Recognition of an archaeal MoaE surface by a helical minibinder

A tryptophan on a strand of the archaeal molybdenum cofactor biosynthesis protein MoaE offers a binding partner both a broad ring to rest against and an NH group for hydrogen bonding. Around it lie a second tryptophan, a proline, a tyrosine and several charged side chains. The partner here is an 88-residue helical minibinder.

Target sequence: MIRVTKNDFSVEEELRHLKNPSVGGIVTFVGVVRAESEERLVDSMEIEVYPEMAEKQLQIIRGEAIKKFSVEEILIVHRYGDLMVGDNIVLIAVSARHRDSAFDACRYVIDELKKRVPIWKKEHTPTGACWVEVGRPDEN

Starting binder: MKNLKEFIKKLLKKYSEENFEKAKKYLLKEYEYFKELVEKGEFDDEAIEEFFEFMVVVQDIHDNYPELKDFINDLKDKLIAIVKKLEQ

Modelled complex:
Amino acid sequence: MIRVTKNDFSVEEELRHLKNPSVGGIVTFVGVVRAESEERLVDSMEIEVYPEMAEKQLQIIRGEAIKKFSVEEILIVHRYGDLMVGDNIVLIAVSARHRDSAFDACRYVIDELKKRVPIWKKEHTPTGACWVEVGRPDEN
Amino acid sequence: MKNLKEFIKKLLKKYSEENFEKAKKYLLKEYEYFKELVEKGEFDDEAIEEFFEFMVVVQDIHDNYPELKDFINDLKDKLIAIVKKLEQ
């Protein structure tokens, strides 16, 4: 289940889509807009993306993770447009029979999203606006 | 070219102002190519995929080459203008 949208979303409501009798666990990642970035105060965040191509890439990543880790379902909701501090940016939720698979799949989706899907974030501060470095390698 | 990412990375591997200026020229040339396609209404599925790959390259350069920060910020503004035209 993939959605790239300007609309806000409820984590609780989205997670209801993943529950069924065969699911033993749900692992979630929620990205949010922070008040500080690199020691600068952030007023707001602008997120820009080509939604149709982002959804295509997210579907590919989802399919890879389901096959690789044998999880039941992966939900990805990513916002774009104008966001305020504290707003949810992204929900990645993985339902699986076993928690280890769910954690591994969630990590895979997060890492591949950051590498393969250009979702560009511009921070607006009192002194100006700046695109951020968001694809930082965890291990390099 | 299809190997723009590798070419730009090879050029930037050796730190020098000459190589950074060459990289900027190639990145702007690639931007102008996509801008022209949008203006002519010739932005087909293959061009869209190439443009998306270019955006990935630009993000990777932004993440790894702080010397290009101001240039990349300006380039991202230009590329987002193309994205907004494609949404029309």

All structures and outcomes here are computed, not measured. The binder meets that first tryptophan, W120, with M55, V58 and Q59 of helix 3 and K76, L79 and I80 of helix 4. Helix 3 also covers target M53 and P118, and both helices reach target Y50 and W131. Each variant applies substitutions to the running best, initially the starting binder.

The M55N+D63A+K76L+E87M variant leaves predicted affinity about as it is. Binder N55 gives up methionine's contact with target P118 but hydrogen-bonds to W120, and M87 adds target Y50 to its contact with P51. Meanwhile, A63 loses a hydrogen bond to the backbone of target V134, and L76 leaves target W120 while keeping W131. Gains and losses may cancel, and the starting binder remains the running best.

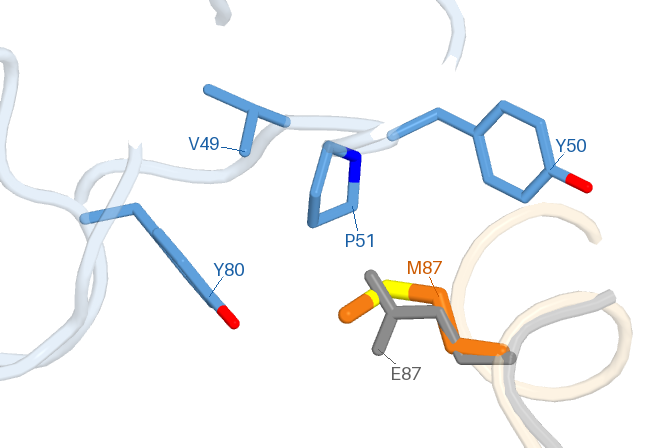
E87M beside target Y50 and P51, with the old side chain in gray, the new one in orange and target residues in blue. The close-ups each come from a single predicted structure, whose polar contacts are dashed; a bond that most other predictions lack is treated as absent in the text.

Given F52W+M55Y+V56Q, binding is expected to be greatly diminished. The original helix 3 residues all touch target P118, and binder F52 also reaches target M53, A54, Q57 and V117. The variant cannot be placed reliably, so it is only an inference that larger rings and a polar glutamine fit this largely nonpolar patch poorly.

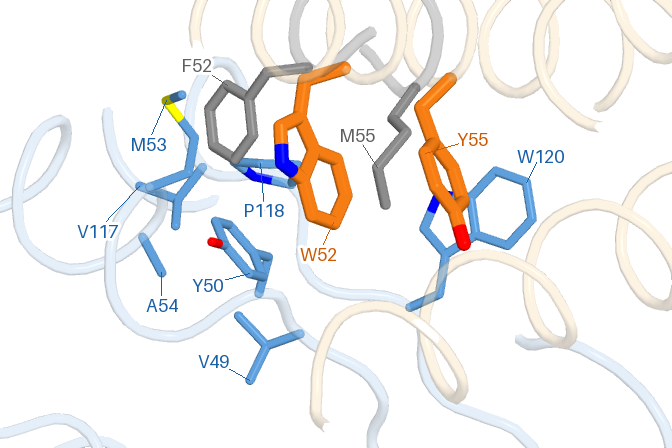
F52W+M55Y near target M53, P118 and W120.

With V56I+V58S+E87S, predicted binding goes down sharply. Binder I56 still lies against target P118, but S58 loses valine's contact with target W120, and S87 only grazes target P51, where glutamate rested. The hydrogen bond from binder N73 to the backbone of target W131 also disappears. The short serines may cover too little surface, although neither is tested alone.

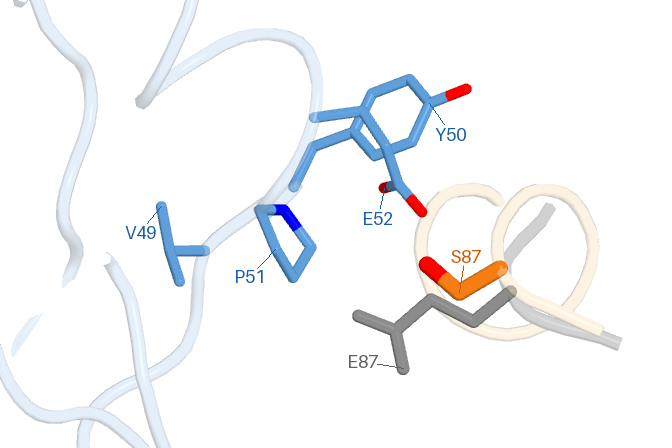
E87S near target Y50, P51 and E52.

The binder next receives M55Q+V56I+N73R+I80L, and the computed outcome is a large decline. The replaced residues span target P118, W120 and W131, with binder I80 touching both tryptophans and target E48. Leucine is as nonpolar as isoleucine but branches differently, which could matter in such a spot. No dependable structure emerges to identify the cause.

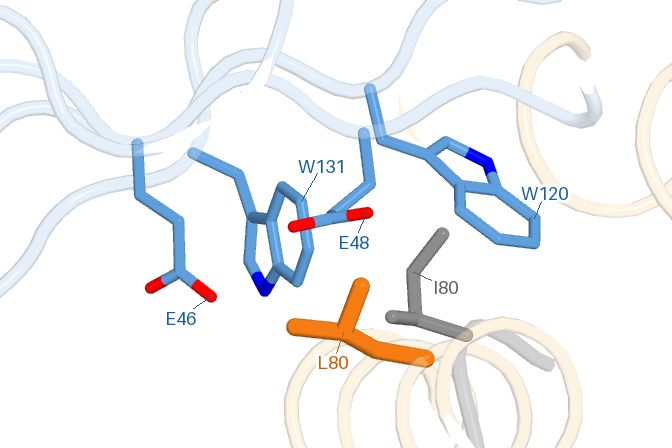
I80L with target E48, W120 and W131.

For V58I+K69R+N73R+I80A, the prediction is a large loss relative to the running best. Alanine removes most of the side chain that binder I80 lays against the target tryptophans, and arginine replaces the asparagine bonded to the backbone of target W131. Either could be costly, but the modelled arrangement is too uncertain to show new contacts.

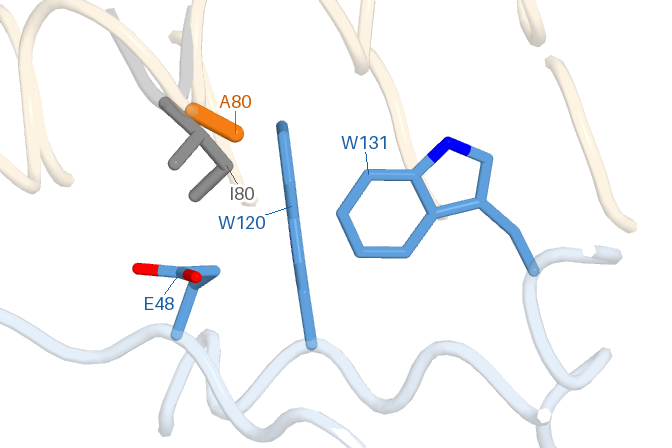
I80A with target E48, W120 and W131.

The V58I+K76E+V83I variant greatly weakens predicted affinity. In the running best, binder V58 and K76 touch target W120, and binder V83 touches target Y50. Enlarging both valines could crowd these rings, and the charge reversal at binder position 76 could be unfavorable on a surface bearing several glutamates. Both ideas remain conjecture without a trustworthy model of the complex.

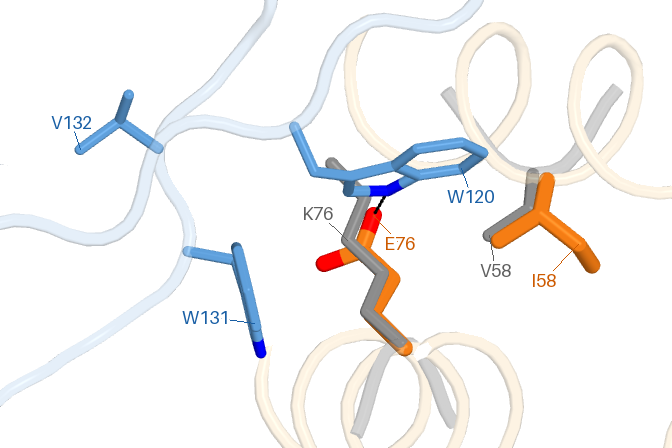
K76E+V58I near target W120, W131 and V132.

Given D63Q+K69L+I80K+E87M, the model expects diminished binding. Binder K80 forms a salt bridge with target E46 but loses isoleucine's contact with W120, and the bridge from binder K84 to target E48 disappears. Binder Q63 also lacks the hydrogen bond to target V134. The wider reach of M87, over target Y50, P51 and Y80, apparently does not compensate.

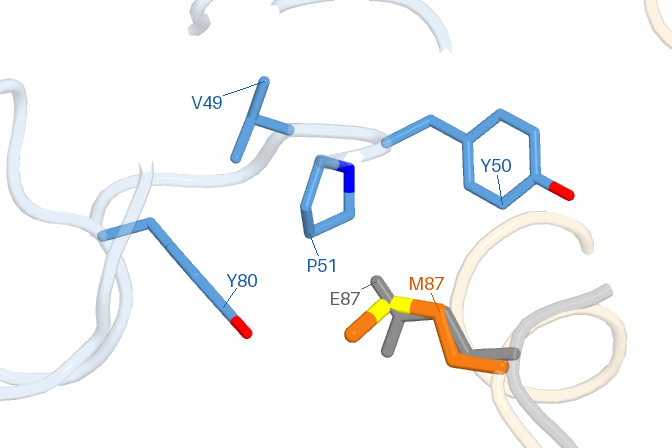
E87M with target Y50, P51 and Y80.

With K76F+L86I, modelled binding goes down steeply. Binder K76 originally lies against both target tryptophans, and binder L86 against target Y50. A rigid ring may not fit where a flexible lysine does, but the variant's position on the target is unresolved and the substitutions cannot be separated. The starting binder is still the running best.

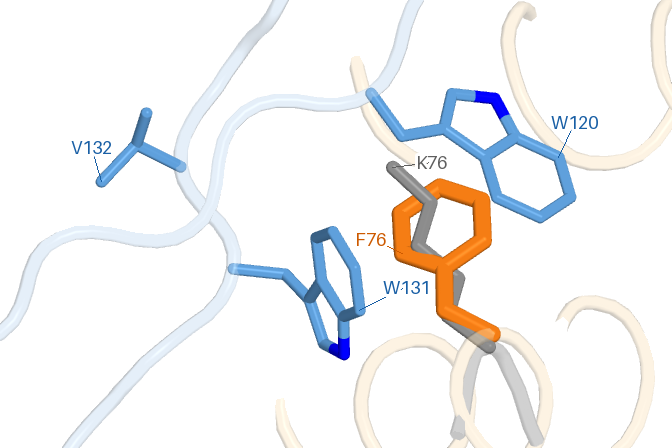
K76F near target W120, W131 and V132.

The binder is changed by D63R+N73D+K84R, and the predicted outcome is an improvement. Binder R63 keeps the hydrogen bond to the backbone of target V134 and now rests against E133. Binder R84 bridges target E46 and E48, where lysine reached only E48, while D73 stays against target W131 but loses the hydrogen bond to its backbone. Unchanged binder Q59 gains packing with target W120 and a hydrogen bond to the backbone of K114. Arginine's long reach and broad charged group plausibly suit these acidic borders. All three substitutions are carried forward.

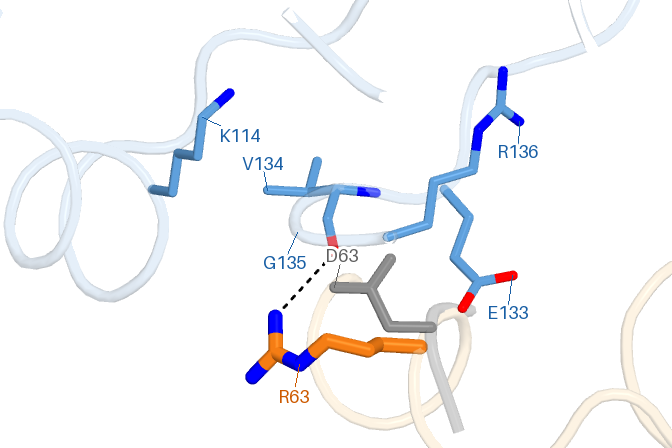
D63R near target K114, E133 and V134.

For E30Q+I48R, the computed result is a gain over the running best. Binder I48 touched target Y50 and M53, whereas R48 both lies against Y50 and hydrogen-bonds to it. Nearby, binder E49, F51 and F52 gain contacts with target M53, Y50 and A54, respectively. Position 30, on binder helix 2, makes no lasting target contact in either form, so I48R is the likelier contributor, though it is not isolated. Both substitutions are kept.

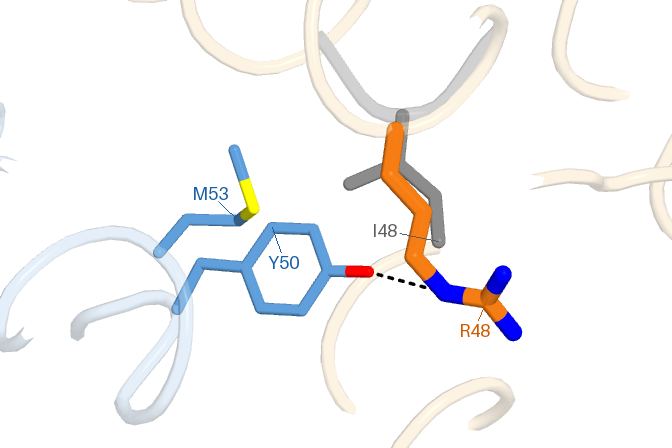
I48R with target Y50 and M53.

The Q59V+D73M+K76L+L79F variant severely weakens predicted affinity. Valine cannot make the side-chain hydrogen bonds that link binder Q59 to target W120 and the K114 backbone, and the other replaced residues all touch a target tryptophan. K76L appeared earlier without net harm, which casts more suspicion on its companions, but no reliable complex is available to check this.

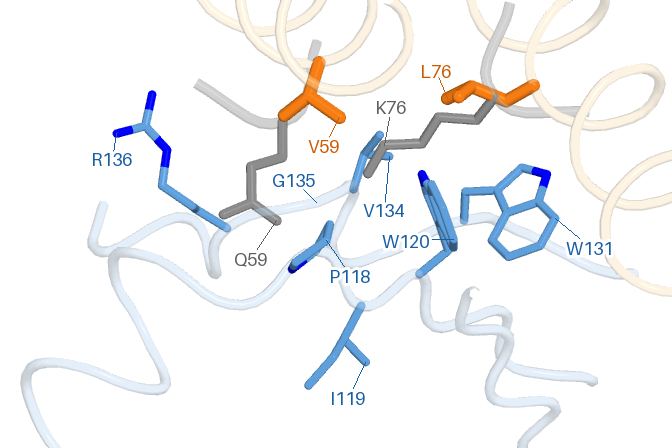
Q59V+K76L near target P118, W120, W131 and V134.

Given R48K+V56A+L79Y+E87L, binding is expected to diminish. Binder K48 trades the hydrogen bond to target Y50 for a salt bridge with E52. Binder A56, Y79 and L87 retain their respective target partners, P118, W120 and P51, yet binder Q59 loses its hydrogen bonds to target W120 and K114. Changing the size of nearby side chains may disturb this glutamine indirectly.

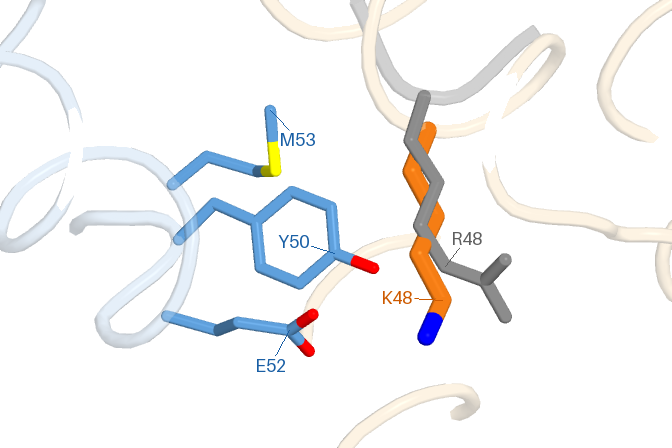
R48K with target Y50, E52 and M53.

With K69W+K76H+L79F+R84V, predicted binding falls a long way. Valine cannot reproduce the salt bridges from binder R84 to target E46 and E48, and rings replace binder K76 and L79 beside target W120. Lost charge pairing and crowding are both plausible, although the prediction settles on no clear binding geometry.

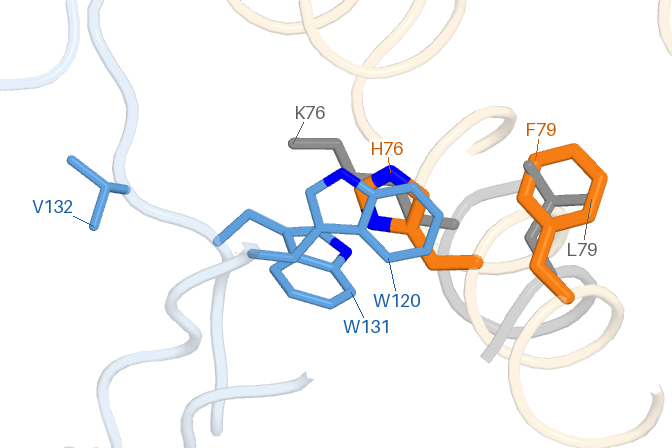
K76H+L79F near target W120, W131 and V132.

The binder receives K76R+D77L, and the modelled outcome is a decline. Binder R76 touches both target tryptophans, as lysine did, but L77 forfeits aspartate's salt bridge with target K122 and its hydrogen bond to W131. Binder Q59 and H62 also lose packing against target W120 and W131, respectively. The missing carboxylate is the simplest explanation, though R76 may contribute.

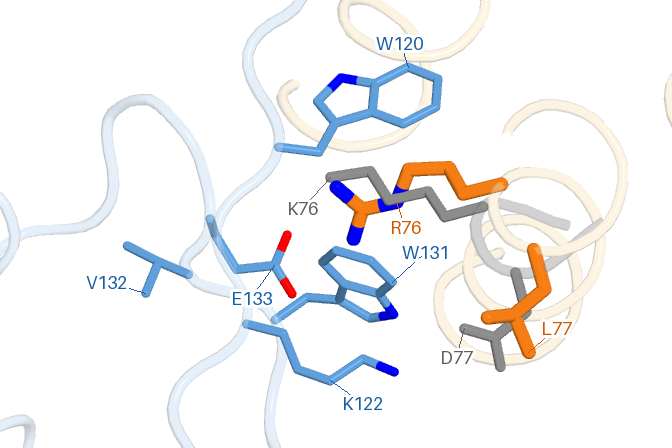
K76R+D77L with target W120, K122 and W131.

For K9Q+R48K+H62G+D77E, the predicted result is a gain over the running best. Binder E77 preserves the bonds to target K122 and W131, and its longer chain adds packing against W131. Binder K48 moves from target Y50 to M53 and E52, forming a salt bridge with the latter. Binder G62 gives up histidine's contact with target W131, while binder K69 gains a hydrogen bond to that tryptophan's backbone, perhaps using the vacated space. Binder Q9 has no steady target contact. The gain comes even though binder V58 leaves target W120 and binder D73 approaches the like-charged target E133. R48K also appeared in a losing variant, so its salt bridge alone does not ensure a gain. All four substitutions are carried forward.

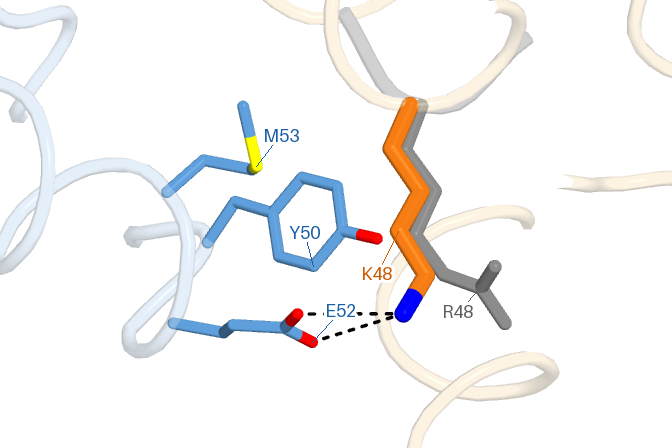
R48K with target Y50, E52 and M53.

The K48F+I80V variant greatly weakens predicted affinity. Binder F48 rests on target Y50, giving up the salt bridge to E52, while binder F51 and F52 both lose contact with that tyrosine. Binder V80 keeps the same partners as isoleucine. The new ring may displace its neighbors from target Y50, though a looser fit of the smaller valine cannot be excluded. Neither substitution is kept.

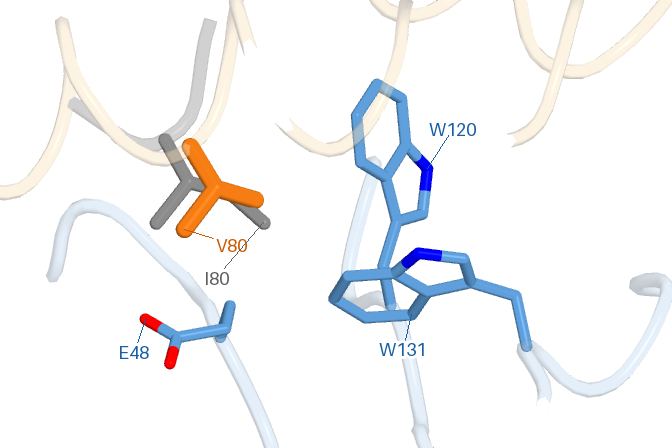
I80V with target E48, W120 and W131.

The best design overall carries K9Q+E30Q+I48K+H62G+D63R+N73D+D77E+K84R. It is predicted to bind far better than the starting binder, and its interface is modelled with confidence.

Final binder: MKNLKEFIQKLLKKYSEENFEKAKKYLLKQYEYFKELVEKGEFDDEAKEEFFEFMVVVQDIGRNYPELKDFIDDLKEKLIAIVRKLEQ

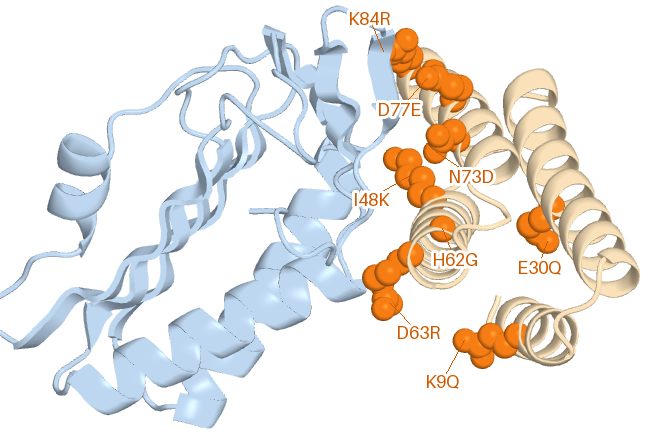
The whole final complex, with the target in pale blue, the binder in pale orange and side chains that differ from the start as orange spheres.

The predictions favor a binder that preserves a closely fitted, mostly nonpolar center. Binder F52, M55 and V56 cover target P118, while binder M55, K76, L79 and I80 surround target W120. Binder F51, F52, V83 and L86 meet target Y50. Within this center, a glutamine at binder position 59 supplies hydrogen bonds to target W120 and the K114 backbone.

Around the edge, the predictions favor long, charged side chains on the binder: lysine or arginine at 48 for target E52 or Y50, arginine at 63 beside target E133 and V134, a carboxylate at 77 for target K122 and W131, and arginine at 84 for target E46 and E48. They disfavor variants that put new or larger rings at binder positions 48, 52, 55, 76 or 79, replace binder V56, V58 or I80, or put nonpolar residues at binder positions 59, 77 or 84. Because every variant combines substitutions, these preferences are inferred from the combinations and are not established for any single residue.